Side-chain changes in a nanobody against a Bacillales sigma-70 region 2 domain protein

The chemical problem at this site was that one mostly helical surface mixed exposed tyrosines and aliphatic groups with both acids and bases. A binder had to cover the greasy parts while leaving polar groups with a partner or with water. The target was an RNA polymerase sigma-70 region 2 domain-containing protein from Bacillales, and the binder a 126-residue nanobody. All structures and binding effects here were model predictions, so experiments might show something different.

Target sequence: MKGEIDYAHLIQLTLSGNKEAYSKLYDKTIQEIYKTAHFLIEDKTDVDDVVQEIYIQLYESLRKYGVARSHFVLG

Starting nanobody: QVQLVESGGGPVEAGGSLRLSCAASGRTSRYLNMAWFRQAPGKEREFLSVLNAVDDSTSIADSVKGRFTMSRDPAKITVYLQMNGLKPEDTAVYYCAADRRFFPFPPTDPSYYSDWGQGTQVTVSS

Predicted starting complex, target first:
């Protein structure tokens, strides 16, 4: 527990409306998501928008299907 | 990196109407959140309205609900604040703000915004 990120807990708090939890989740994930998008996207001028599209889709998936499905998508 | 230019402010008599505009340019985004704030002399910046970039829904502060309406030009990155029934207490500098981050809640705190306009003065006389 010490020094480990509990993504499931942060996700649950975010879905319940906790703004600080969302900010922490964003800060902890943005570098990896950005790196992945940058690596995969051919037109690099789209990377910023694609990153936000990923967050939109992750949030919608979490809201509909729950944490287990979203770990698969992230992972 | 987004430049924001407000316009449409000025003097107006109580009961009157004004329409403020904010045009965004520079490094914009399909997911640009845009918001209106105001600051009266000696007071903190007050949230007025935000347009959600994902679904074009708006959130508006209770203090101006029913009098102020926010809208967007779908052909441009321009947002508007229609202000009706203006009162002397609406006298303030009105600011446009923007940020490209997805938020699953209305971003109503000024600290969420990375880009700000210079402001436009609205002065309501009795």
């Amino acid at each position: 527990m010490k020094g480990e990120i509990d993504y499931a807990h942060l996700i649950q708090l975010t879905l319940s409306g906790n703004k600080e939890a969302y900010s922490k989740l964003y800060d902890k994930t943005i570098q990896e998501i950005y790196k992945t998008a940058h690596f995969l996207i051919e037109d690099k001028t789209d990377v910023d928008d694609v990153v936000q599209e990923i967050y939109i889709q992750l949030y919608e998936s979490l809201r509909k299907y729950g944490v287990a499905r979203s770990h698969f998508v992230l992972g | 990196q987004v430049q924001l230019v407000e316009s449409g402010g000025g003097p107006v008599e109580a009961g009157g109407s004004l329409r403020l505009s904010c045009a965004a340019s520079g490094r914009t985004s399909r997911y640009l959140n845009m918001a209106w704030f105001r600051q009266a002399p000696g007071k903190e910046r007050e949230f007025l309205s935000v347009l959600n970039a994902v679904d074009d829904s708006t959130s508006i502060a209770d203090s101006v609900k029913g009098r102020f309406t926010m809208s967007r030009d779908p052909a441009k990155i321009t947002v508007y604040l229609q202000m009706n029934g203006l009162k002397p207490e609406d006298t303030a500098v009105y600011y446009c703000a923007a940020d490209r981050r997805f938020f699953p809640f209305p971003p109503t705190d000024p600290s969420y915004y990375s880009d700000w306009g210079q402001g436009t003065q609205v002065t309501v006389s009795s």

Numbering runs sequentially along each chain, without an antibody scheme. Initially, the binder's CDR1 faced target Asp48, Asp49, Gln52, Glu53 and Ile56, and its CDR2 touched Ile56. CDR3 stretched from Asp48 across target Tyr22, Tyr26, Tyr55 and Tyr59 to Lys19. Each candidate carried two binder changes and was compared with the parent sequence, meaning the best design up to then.

1. F102Y/P104L, modelled with the target, seemed a far weaker binder and was dropped. In CDR3, Phe102 had lain against target Tyr55, Ile56 and Tyr59, its backbone hydrogen-bonded to Tyr22 and Gln52, while Pro104 met Tyr22 and Tyr59. No reliable pose emerged. A buried hydroxyl or the loss of proline's rigidity could have been responsible.

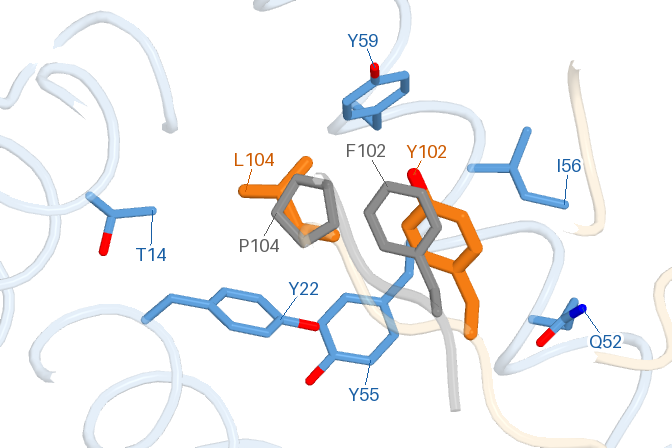
F102Y/P104L near target Tyr22, Tyr55, Ile56 and Tyr59, with old side chains gray, new ones orange and target residues blue. Throughout, dashed lines are the polar contacts of just the one model drawn; the description keeps to bonds found in a majority of the models.

2. S29D/F105Y ranked far below the parent sequence for predicted binding. CDR1 Ser29 had hydrogen-bonded to target Asp49, and CDR3 Phe105 had rested on Lys19 and Tyr22. The variant could not be placed with confidence, but putting an aspartate beside another carboxylate plausibly introduced repulsion.

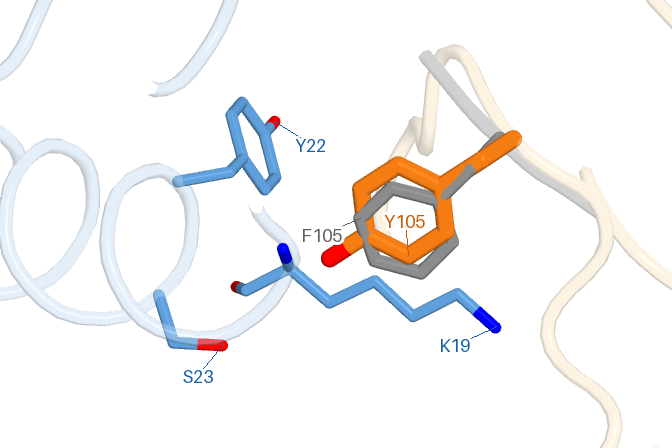
F105Y laid onto the earlier design's pose, beside target Lys19, Tyr22 and Ser23.

3. Y31L/F102L appeared to compromise predicted binding severely. CDR1 Tyr31 had covered target Asp49, Gln52, Glu53 and Ile56 while hydrogen-bonding to Glu53. Leucine could not supply that bond, and the second leucine reshaped the contact with target Tyr55, Ile56 and Tyr59. The binding mode became uncertain.

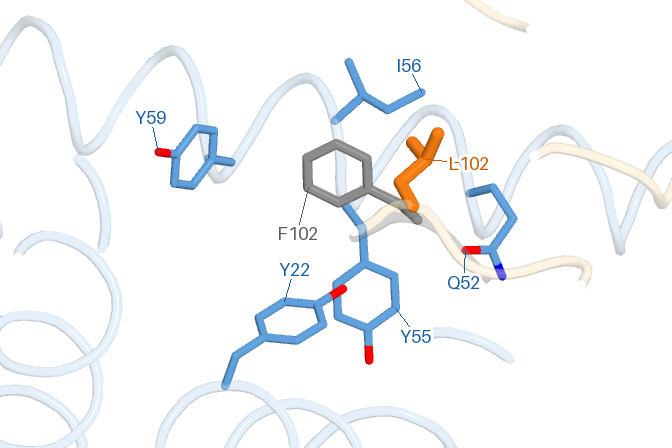
F102L laid onto the earlier design's pose, among target Tyr22, Tyr55, Ile56 and Tyr59.

4. R101W/F105Y greatly weakened computed binding, leaving no dependable pose. CDR3 Arg101 had leaned on target Tyr26, and arginine can pair well with an aromatic face. Tryptophan removed both charge and flexibility there. F105Y had now featured in two large losses, though never alone.

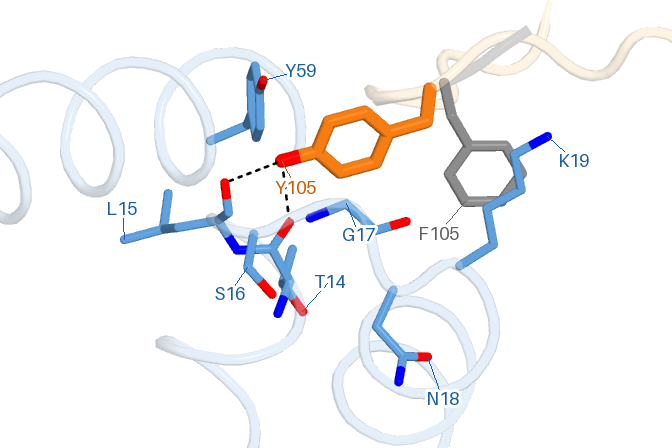
F105Y with target Thr14, Leu15, Gly17, Lys19 and Tyr59.

5. Y31I/R101F was predicted to bind far worse than the parent sequence. The binder gave up the hydroxyl available to target Glu53 and the arginine against Tyr26. With no trustworthy geometry, the cause stayed open, but extra hydrophobicity was no automatic benefit on this mixed surface.

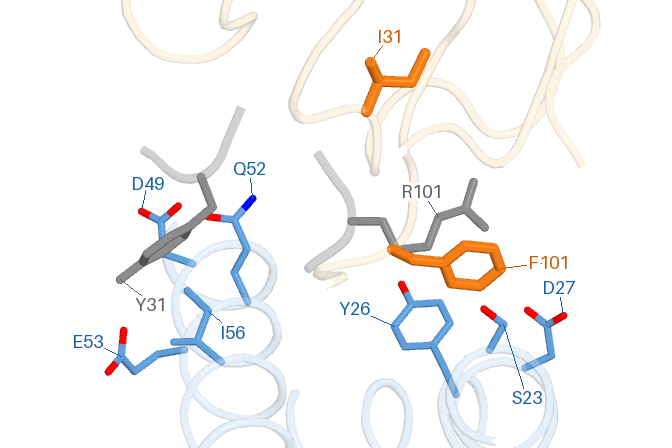
Y31I/R101F near target Tyr26, Asp49, Gln52, Glu53 and Ile56.

6. S29R/F102H looked much weaker in the model, which found no convincing pose. Arginine in place of the binder's small Ser29 could in principle have paired with target Asp49, but needed more room. Histidine put a polar ring where Phe102 had met Tyr55, Ile56 and Tyr59, possibly making burial costly.

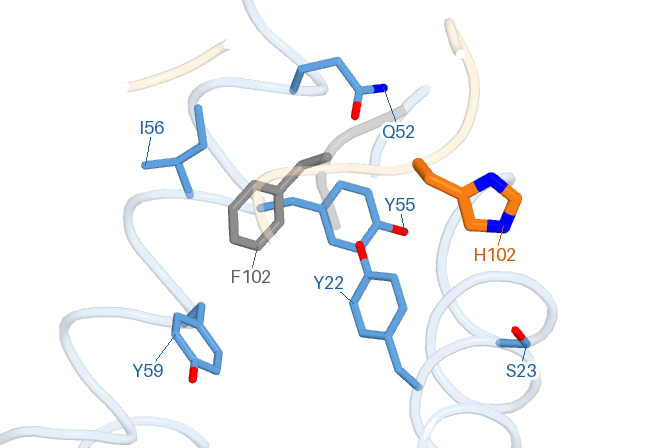
F102H laid onto the earlier design's pose, facing target Tyr55, Ile56 and Tyr59.

7. F105M/P106V ranked below the parent sequence for predicted binding. In CDR3, Met105 kept phenylalanine's contacts with target Lys19 and Tyr22 and added Gly17, while binder Tyr112 settled against Lys19. Pro106 had only grazed Lys19, and Val106 made no lasting contact. The contacts did not explain the decline, although a floppier loop might have.

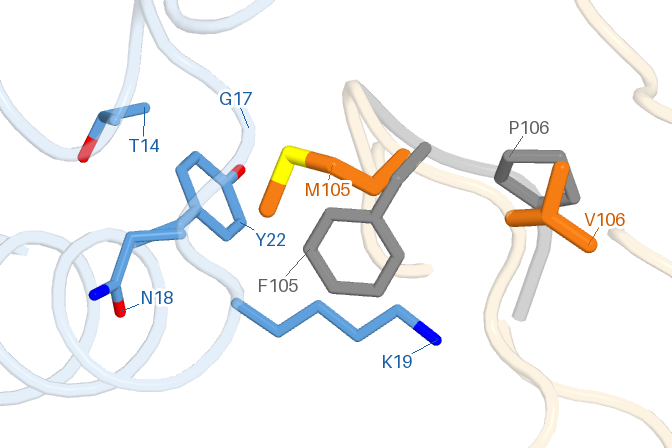
F105M/P106V beside target Gly17, Lys19 and Tyr22.

8. Y31I/P104F appeared to damage modelled binding badly, and no pose was well supported. The binder again lacked its side-chain hydrogen bond to target Glu53. A bulky ring also replaced the compact proline against Tyr22 and Tyr59, perhaps crowding that spot or loosening CDR3.

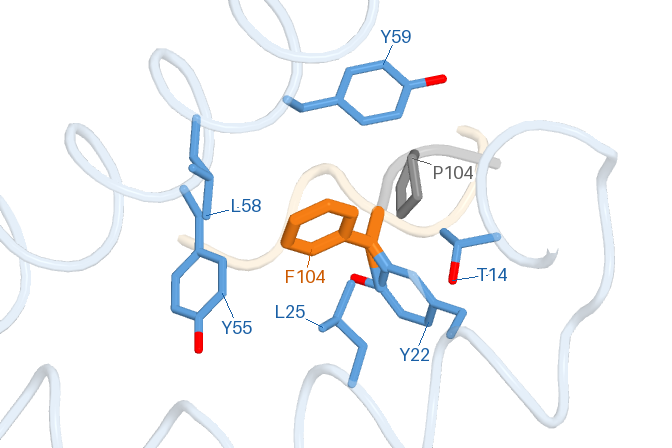
P104F among target Thr14, Tyr22, Tyr55 and Tyr59.

9. F102I/Y112W strengthened predicted binding and became the parent sequence. Ile102 kept the backbone bond to target Tyr22 and the packing on Tyr55, Ile56 and Tyr59, but traded its bond to Gln52 for packing. In CDR3, Tyr112 had scarcely reached Lys19, whereas Trp112 lay against both Lys19 and Tyr22. Target Gln52 gained hydrogen bonds from binder Ser29 and the backbones of Tyr31 and Arg100. Ser29 and Tyr31 left Asp49, and Phe105 left Lys19. The broader indole and the rearranged bonding may both have helped.

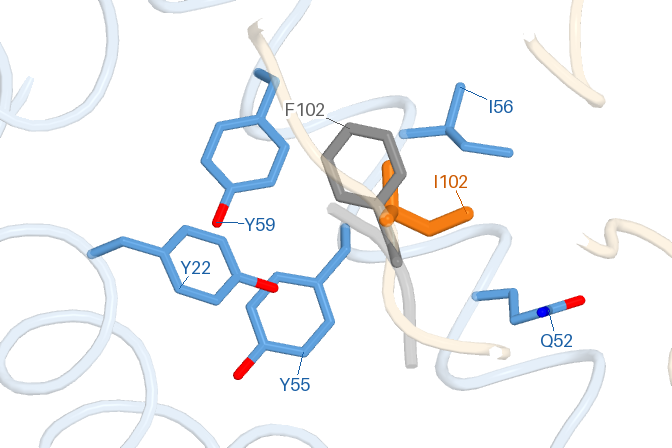
F102I with target Tyr22, Gln52, Tyr55, Ile56 and Tyr59.

10. Y31W/F105L was expected to bind far worse than the new parent sequence. Binder Tyr31 had hydrogen-bonded to target Gln52 and Glu53, and Phe105 had covered Gly17 and Tyr22. No pose was credible. Tryptophan may have misplaced the donor for Glu53, while leucine lacked a flat aromatic face.

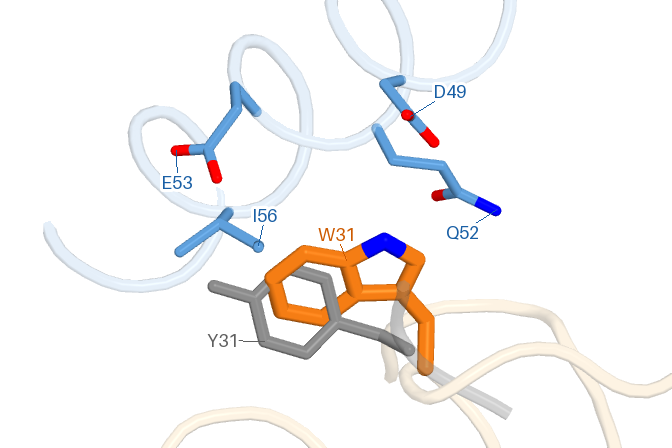
Y31W near target Asp49, Gln52, Glu53 and Ile56.

11. D109P/W112Y seemed a much poorer binder when modelled, with no settled pose. CDR3 Asp109 had formed a salt bridge with target Lys19, while Trp112 packed against that lysine and Tyr22. Removing the charge and shrinking the ring probably undermined both ways of holding Lys19.

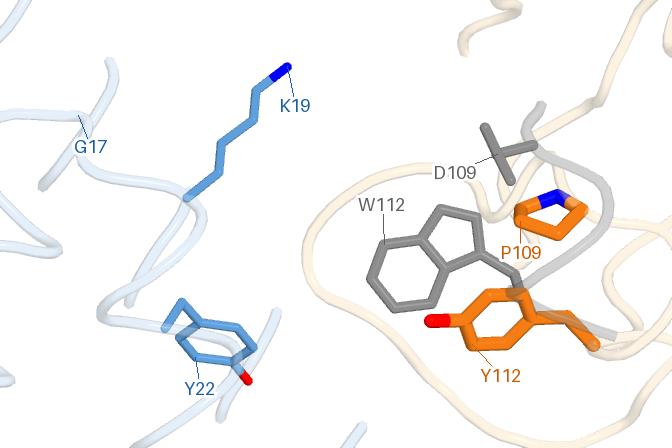
D109P/W112Y beside target Gly17, Lys19 and Tyr22.

12. R30G/S111R fell far behind the parent sequence in predicted binding. CDR1 Arg30 had made a salt bridge to target Glu53 and a backbone bond to Asp49, and CDR3 Ser111 had hydrogen-bonded to Lys19. The pose was unresolved, but the pair removed a favorable charge and introduced a potentially repulsive one near Lys19.

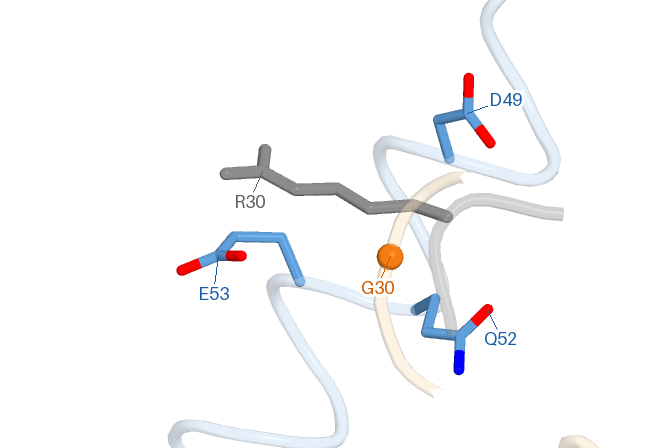
R30G near target Asp49, Gln52 and Glu53.

13. R101H/F105P appeared to cut computed binding sharply, and the complex was poorly defined. Histidine had less reach than binder Arg101 for target Tyr26. Proline removed the ring lying on Gly17 and Tyr22 and constrained the backbone directly after binder Pro104. Either could have disrupted CDR3.

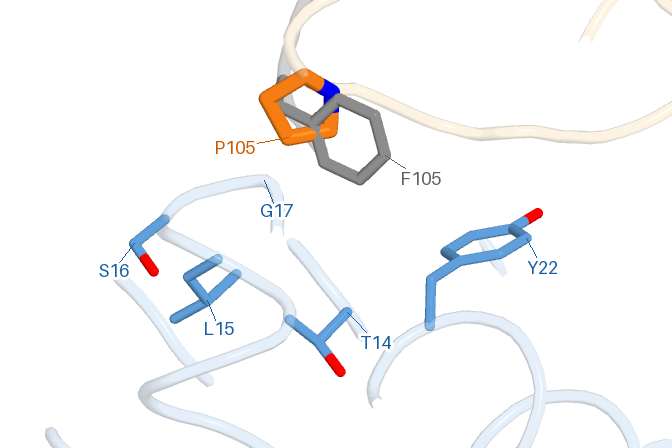
F105P laid onto the earlier design's pose, near target Thr14, Gly17 and Tyr22.

14. F103L/W112Y greatly weakened predicted binding and gave no reliable pose. Phe103 and Trp112, both in CDR3, had each touched target Tyr22, so smaller replacements probably left that ring less well covered. The accompanying reversion at 112 kept leucine's own effect unclear.

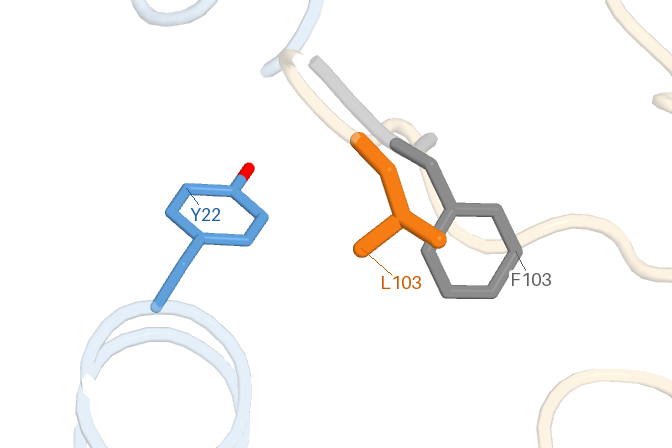
F103L beside target Tyr22.

15. V54Y/I102L was computed to bind far worse than the parent sequence. CDR2 Val54 had touched only target Ile56, whereas Tyr54 also reached Tyr59 and hydrogen-bonded to Glu60. Leu102 gained a backbone bond to Gln52 but lost Tyr55 and Tyr59. Binder Ser29 and Tyr31 shifted toward Asp49, losing their bonds to Gln52, Arg30 lost its backbone bond to Asp49, and Arg101 picked up Tyr22. The new contacts apparently could not offset the losses, and leucine may have fitted worse than its beta-branched isomer.

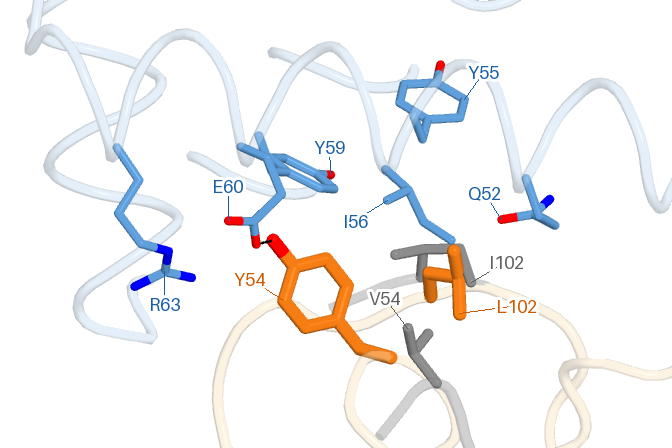
V54Y/I102L with target Gln52, Tyr55, Ile56, Tyr59 and Glu60.

16. R30S/S111D looked far weaker in the model, with no dependable placement. Aspartate might have suited target Lys19, which binder Ser111 had hydrogen-bonded, but Ser30 could not replace the salt bridge to Glu53. Both candidates lacking Arg30 had fared poorly, whichever charge sat at 111, suggesting that the arginine mattered.

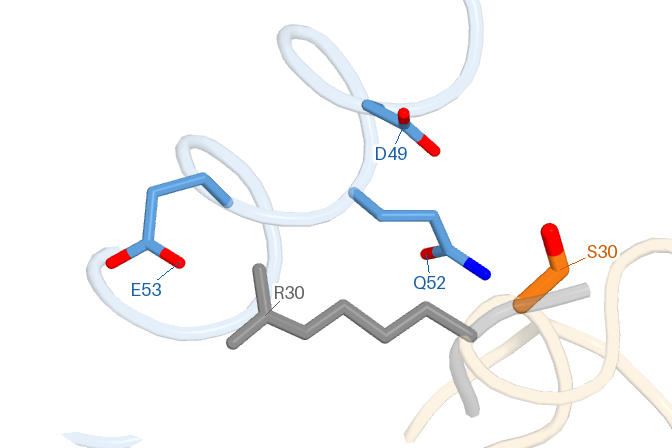
R30S near target Asp49, Gln52 and Glu53.

17. V54L/R100S ranked above the parent sequence for predicted binding and replaced it. Leu54 packed against target Ile56, as valine had. CDR3 Ser100 kept the backbone bond to Gln52 but gave up arginine's packing and salt bridge with Asp48, while binder Asp55 gained a salt bridge to target Arg63. A slightly reseated CDR2 might have explained the gain, though neither change was isolated.

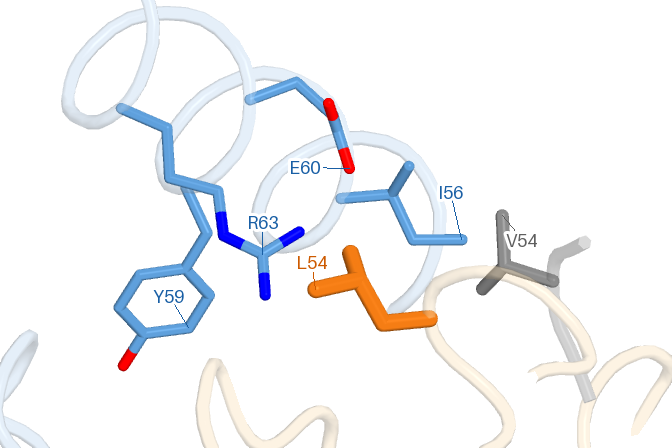
V54L with target Ile56, Tyr59, Glu60 and Arg63.

18. I102F/D109P appeared to compromise predicted binding heavily and was dropped. Phe102 resumed its original contacts, including the backbone bond to target Gln52, while Pro109 lost hold of Lys19. Binder Ser29 and Tyr31 returned to Asp49, and Phe105 to Lys19. Gone were the Tyr31 backbone bond to Gln52, the Asp55 bridge to Arg63 and Pro104's contact with target Thr14. This drift toward the starting arrangement occurred despite Trp112, hinting that Ile102 helped set the pose, though the missing salt bridge could also have mattered.

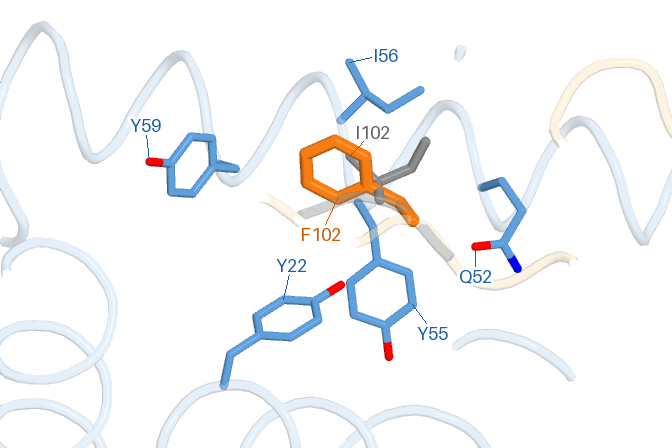
I102F among target Tyr22, Gln52, Tyr55, Ile56 and Tyr59.

The best design was candidate 17, carrying V54L/R100S/F102I/Y112W. It was predicted to bind far better than the starting nanobody, with a confidently modelled interface.

Final nanobody: QVQLVESGGGPVEAGGSLRLSCAASGRTSRYLNMAWFRQAPGKEREFLSVLNALDDSTSIADSVKGRFTMSRDPAKITVYLQMNGLKPEDTAVYYCAADSRIFPFPPTDPSWYSDWGQGTQVTVSS

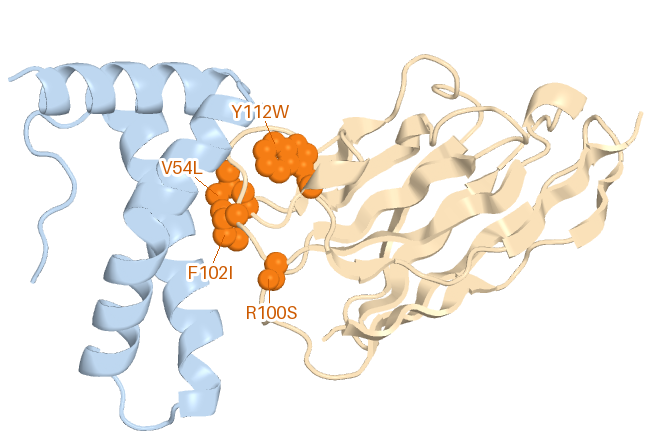
The whole final complex, with the target pale blue, the binder pale orange and side chains differing from the start as orange spheres.

The predictions favored a nonpolar CDR3 core, although paired changes made each position's preference an inference. Binder Ile102 sat against target Tyr55, Ile56 and Tyr59, with compact Pro104 against Thr14, Leu15, Tyr22 and Tyr59. Aromatic Phe103, Phe105 and Trp112 surrounded target Tyr22, and aliphatic Leu54 covered Ile56.

Around that core, the models favored matched polar partners: binder Arg30 and Tyr31 for target Glu53, Asp109 for Lys19, Asp55 for Arg63 and Arg101 against Tyr26. Target Gln52 bonded to the binder's backbone at 31 and 100, where serine sufficed at 100 without a bridge to Asp48. The predictions argued against polar rings or leucine at 102, replacing Tyr31 or the loop's prolines and aromatic Phe105, shrinking Trp112, and removing the charges facing Glu53 and Lys19.